User: The target is an RNA-guided endonuclease of the InsQ/TnpB family from Parasutterella excrementihominis.

Target sequence: MLIRRGFKFELKPNGMQSQLMKQFCGCARYVYNRTLSLERSLYKKDNKHSFKYAEAANRLPEWKKKNPFLKECHSQVLQQSLKDLNQAYTNFFRKRANFPKYKEKFRNDSIRFPQGVELDEAKQQIRLPKIGWVGYRKSRDIMGAIKNVTAADVARSGMSAYRLSMKFPHLLRTLQK

Starting minibinder: MLKKPTLNTFFALQDIFKSWQKRKRELGIKRLSKKDRKLLKKILKKYPMSKRVRRFFEKILNA

Predicted starting complex, target first:
Amino acid sequence: MLIRRGFKFELKPNGMQSQLMKQFCGCARYVYNRTLSLERSLYKKDNKHSFKYAEAANRLPEWKKKNPFLKECHSQVLQQSLKDLNQAYTNFFRKRANFPKYKEKFRNDSIRFPQGVELDEAKQQIRLPKIGWVGYRKSRDIMGAIKNVTAADVARSGMSAYRLSMKFPHLLRTLQK
Amino acid sequence: MLKKPTLNTFFALQDIFKSWQKRKRELGIKRLSKKDRKLLKKILKKYPMSKRVRRFFEKILNA
């Protein structure tokens, strides 16, 4: 029986990598907020309109053309930002009383890499697409093949820090204790 | 049996809330409009939500 497990480690990006990660967070936030605003407008025009990931993703090439800074971000990060929109509304209805808000700069920023990452456990480094090999502080052994990775900005004493969250789809939860 | 809430469900609730706030602020009317009451009742019956979210909108419905 396989268990899906998440691992949380501190990332240790250098100055250039940290800047790229901030840029990726900005791109993800832009796509999320712009899509929310657009879907709002479409709903106002036709209340039978519904959000569909494929339709939203098809707008990304045009948005990259009009907003060249989006080209600097890995495309899967932008696509994942669109997928996160549905999760935000699920969370609103299941977990919170307050309405989800537009994402704010420097608050709960994160980027997700659904694929294309590599782990070098011997060197304690993870390769993030377009960012490169980033060191991390290992707190326990990793088991399984790495897949979905989230780098989240966590504010500590007024400084940005990134926490790596990894999920391993080939591990199933053990039913035994 | 209950339908999964969607982005449109969220937009509908957001519109009701904003309209309610505007009427309260500009007209001093605490009650929802007839249209918004009808829609809110339909949403609360049709879609699952946490007790906190449901209680919040029930307060607005009954204001």

Advisor: All structures here, and each swap's effect on binding, are computed rather than measured.

User: What happens with F11L and D15N together?

Advisor: The pair is predicted to be harmful. In the binder's first helix, Phe11 rests against target Leu36, Glu39, Arg40 and Tyr43, while Asp15 forms a salt bridge with that arginine. The candidate cannot be placed reliably, and either the lost ring or the lost charge could be responsible. The starting design remains the template.

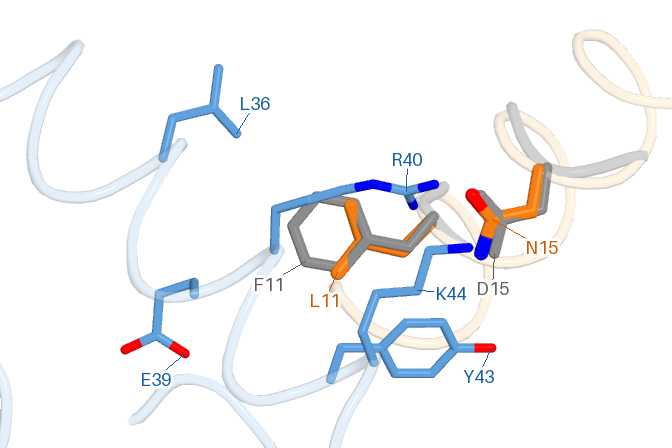
F11L and D15N overlaid on the template's pose near target Arg40 and Tyr43, with old side chains gray, new ones orange and target residues blue. These views use one predicted model apiece and draw its polar contacts as dashes; the text counts only contacts that most of the models share.

User: And P5F with L7F?

Advisor: These swaps are also predicted to be harmful. The binder's loop residue Pro5 lies against target Phe93, and its first-helix Leu7 meets target Glu39, Phe51 and Tyr89. Bulky rings may not fit here, but no dependable binding arrangement emerges, and the effects cannot be separated.

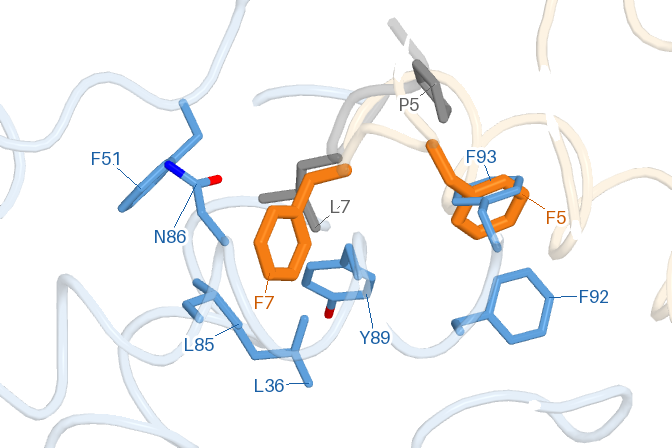
P5F and L7F overlaid on the template's pose near target Phe51, Tyr89 and Phe93.

User: What about V53T?

Advisor: It is predicted to be harmless, leaving binding about unchanged, so the template stays. Val53, in the binder's third helix, contacts target Phe92 and Ala97. The similarly sized threonine instead hydrogen-bonds to the backbone of target Arg96, which may offset the lost nonpolar contact.

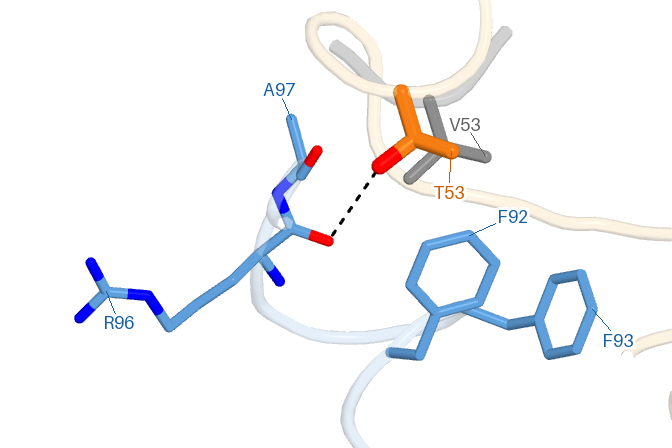
V53T beside target Phe92, Arg96 and Ala97.

User: How does D15Q fare?

Advisor: The prediction is that it is harmful. Glutamine is polar but neutral, so it cannot reproduce the salt bridge from binder Asp15 to target Arg40. The candidate's placement is uncertain, but the result suggests that the charge matters.

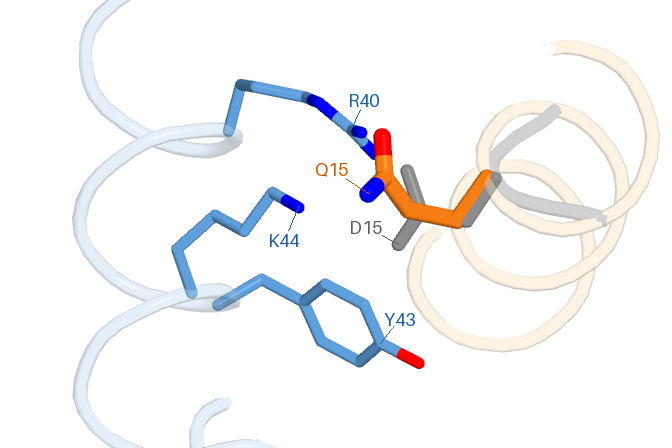
D15Q overlaid on the template's pose near target Arg40, Tyr43 and Lys44.

User: What does P5A do?

Advisor: It is predicted to be harmful, with no reliable fit. Alanine offers target Phe93 less surface and frees the binder's backbone. Since candidates with larger and smaller residues here both lose ground, proline's rigid ring may help shape this loop.

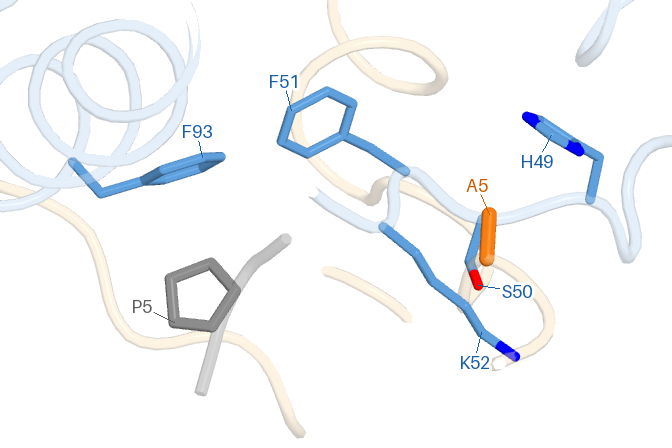
P5A overlaid on the template's pose near target Phe51 and Phe93.

User: And T9G?

Advisor: This swap is predicted to be harmful. Binder Thr9 leans on target Phe93 from the first helix. Glycine removes the side chain and tends to destabilize helices, either of which could explain why the candidate finds no clear position.

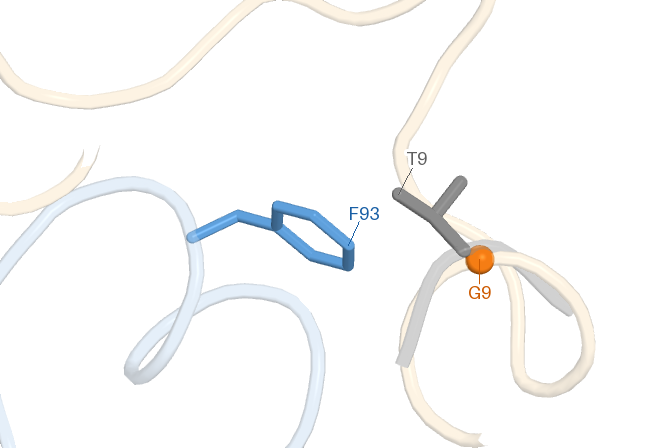
T9G beside target Phe93.

User: What comes of F10M?

Advisor: It is predicted to be helpful, and this candidate becomes the template. Met10, in the binder's first helix, keeps phenylalanine's contacts with target Tyr89, Phe92, Phe93, Phe99 and Pro100, while binder Leu13 now reaches target Phe92. Flexible methionine may settle more easily among these rings and let the helix sit closer.

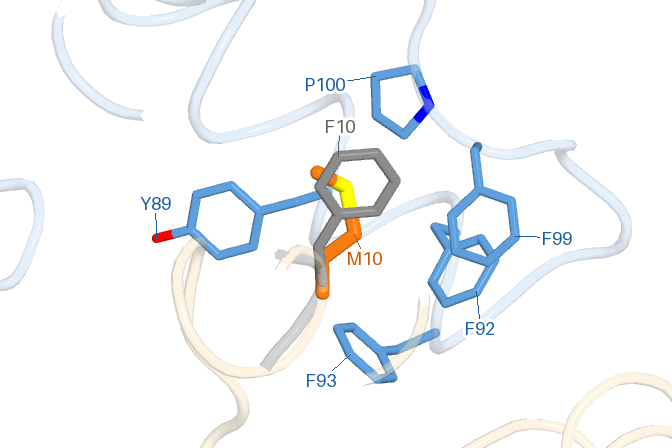
F10M among target Tyr89, Phe92, Phe93, Phe99 and Pro100.

User: How about L7M with L13M?

Advisor: Together they are predicted to be helpful, and both enter the template. Binder Met7 retains target Glu39, Phe51 and Tyr89 and adds Leu85. Further along the helix, Met13 keeps target Phe92 and Phe93 but loses a contact that leucine has with Phe99. Methionine's longer reach may suit position 7, though neither swap can be credited alone.

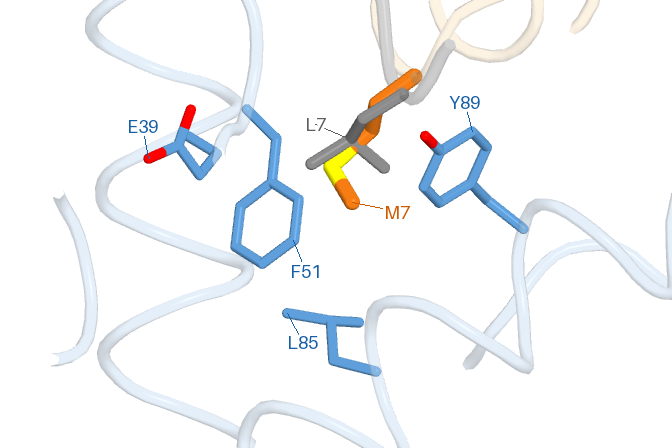
L7M among target Glu39, Phe51, Leu85 and Tyr89.

User: What about M10P and A12H?

Advisor: This combination is predicted to be very harmful, leaving no trustworthy complex. Binder Met10 occupies the target's aromatic patch, whereas Ala12 only grazes target Tyr43. Proline probably sacrifices that packing and distorts the helix, although the bulkier histidine may contribute.

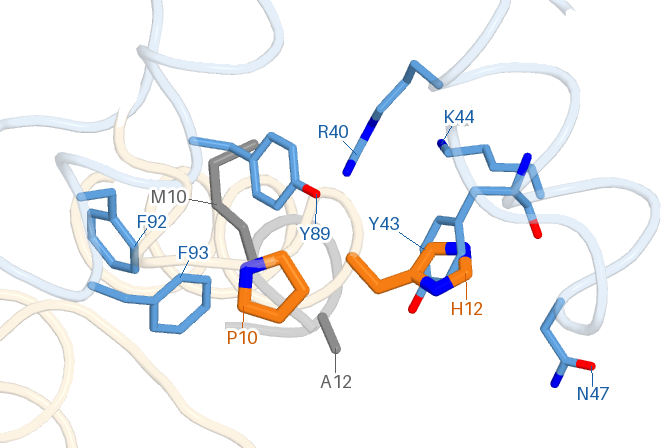
M10P and A12H overlaid on the template's pose near target Tyr43, Tyr89 and Phe93.

User: And F11L by itself?

Advisor: Alone, it is predicted to be very harmful. The candidate has no dependable placement even with binder Asp15 intact. Leucine is hydrophobic, but apparently cannot replace the broad ring lying against target Leu36, Glu39, Arg40 and Tyr43.

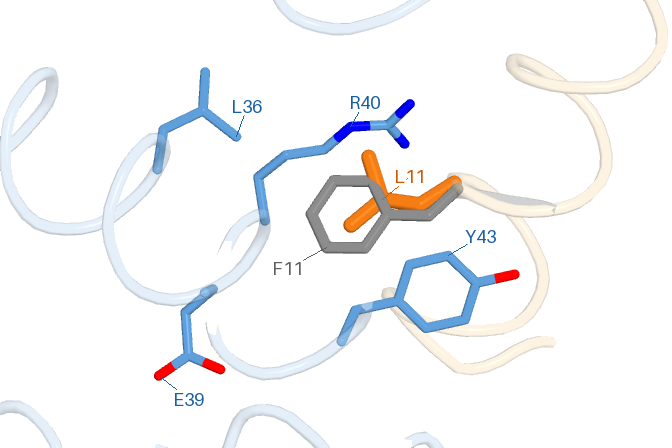
F11L overlaid on the template's pose near target Leu36, Glu39, Arg40 and Tyr43.

User: What do T6N and M7F do?

Advisor: They are predicted to be strongly harmful. The binder's loop residue Thr6 just brushes target Ser50, Tyr89 and Phe93, while Met7 reaches in to target Leu85. The new contacts are uncertain. Both candidates carrying Phe7 do worse, hinting that a rigid ring crowds this site, but each includes another swap.

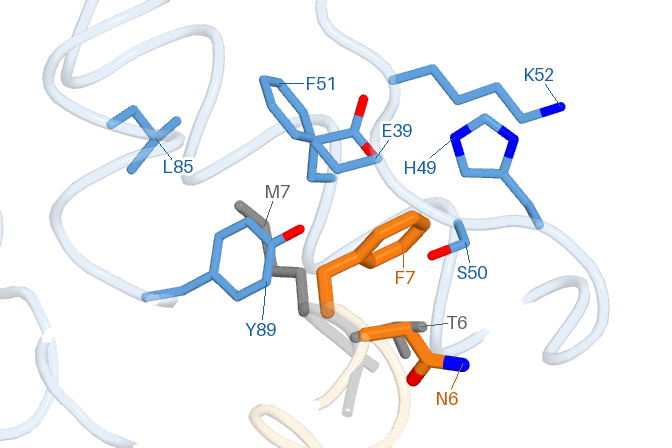
T6N and M7F overlaid on the template's pose near target Phe51, Leu85 and Tyr89.

User: How about N8D with D15A?

Advisor: A very harmful effect is predicted, with no settled binding mode. Binder Asn8, in the first helix, touches target Tyr43 and hydrogen-bonds to the backbone of target Asn47 and His49. Aspartate's side chain cannot donate hydrogen bonds, and Ala15 cannot form the salt bridge to target Arg40. Either loss could matter.

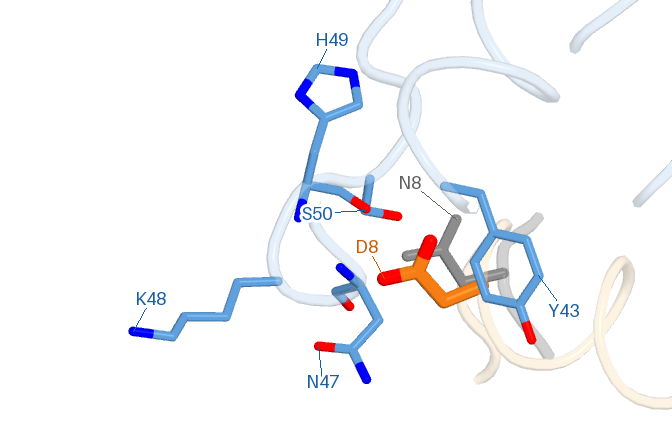
N8D overlaid on the template's pose near target Tyr43, Asn47 and His49.

User: And S50V?

Advisor: It too is predicted to be very harmful. The binder's Ser50 sits in a loop against target Arg94, making a backbone-to-backbone hydrogen bond with target Phe93. Branched valine lacks the hydroxyl and may disturb that backbone geometry, though there is no reliable structure to confirm it.

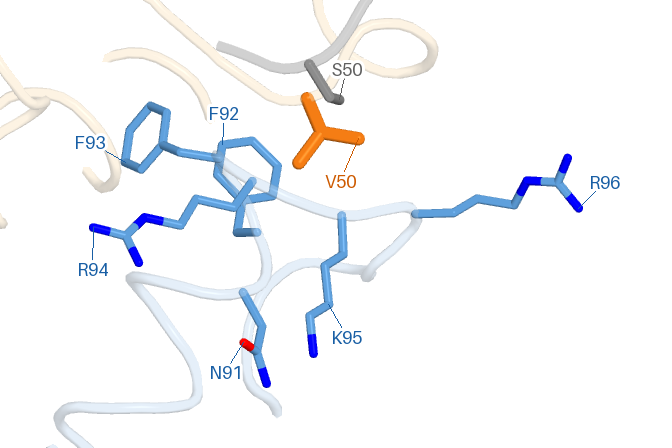
S50V overlaid on the template's pose near target Phe93, Arg94 and Lys95.

User: What happens with P48K?

Advisor: This swap is predicted to be helpful and joins the template. At this binder loop position, proline and lysine alike only skim target Phe93. Elsewhere, binder Phe57 shifts from target Phe99 to Phe92. A more flexible loop might let the third helix adjust, but the local contacts do not explain the gain.

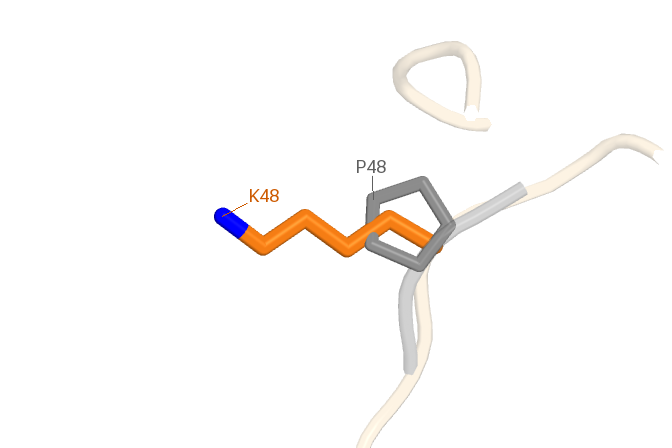
P48K, with no target residue close enough to draw.

User: And K30Y?

Advisor: It is predicted to be helpful, so the template takes it too. Neither lysine nor tyrosine in this binder loop touches the target consistently, so the contacts offer no explanation.

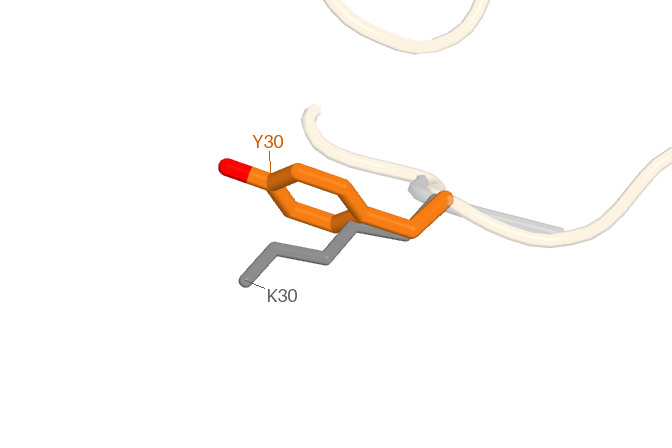
K30Y, with no target residue near enough to show.

User: How does M49L fare?

Advisor: It is predicted to be very harmful, and the template keeps Met49. This binder loop residue lies against target Phe93 in the starting design but now makes only glancing contact. So slight a contact does not explain why the leucine candidate lacks a clear fit; branching may alter the loop's shape.

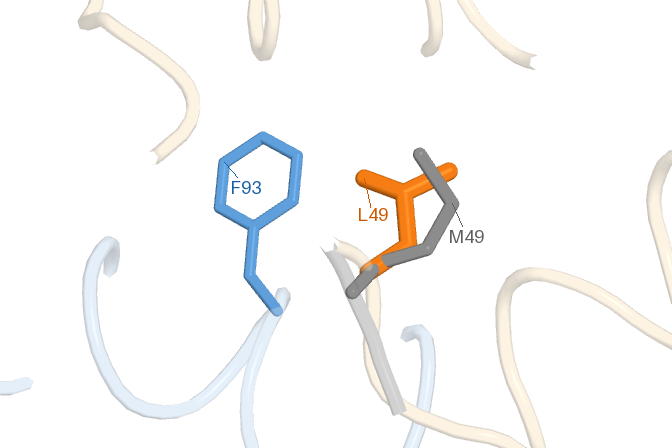
M49L overlaid on the template's pose near target Phe93.

User: Which design is best overall?

Advisor: The one carrying L7M, F10M, L13M, K30Y and P48K, which is predicted to bind far better than the start: MLKKPTMNTMFAMQDIFKSWQKRKRELGIYRLSKKDRKLLKKILKKYKMSKRVRRFFEKILNA

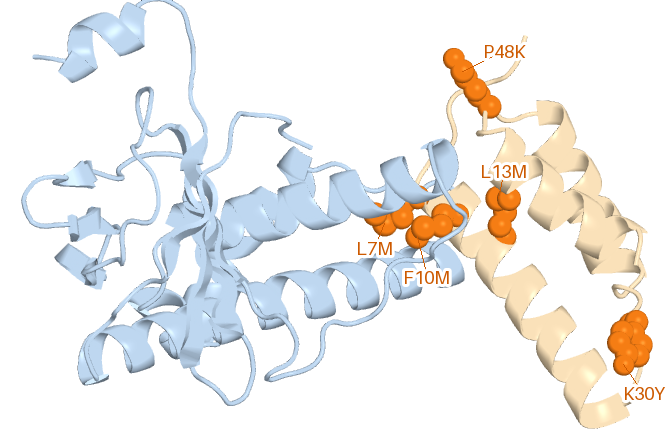
The final complex, with the target pale blue, the binder pale orange and changed side chains as orange spheres.

User: What does this target want from a binder?

Advisor: The predictions favor a first helix that spans two target surfaces. Against the aromatic patch around target Phe92 and Phe93, they prefer flexible, hydrophobic methionine at binder position 10, supported by methionines at 7 and 13 as a pair. Against the target helix bearing Arg40 and Tyr43, they favor an aromatic ring at binder position 11 and a negative charge at 15, probably with the amide of Asn8 bonding to the adjoining target loop.

Around target Phe93, they favor keeping binder Pro5, Thr9, Met49 and the small Ser50. Binder Lys48 and Tyr30 help for unclear reasons, and position 53 tolerates threonine. They disfavor neutralizing Asp15, shrinking Phe11, and putting glycine at 9, leucine at 49 or valine at 50. On the evidence of paired swaps only, they also argue against proline at 10, a ring at 7 and an acid at 8.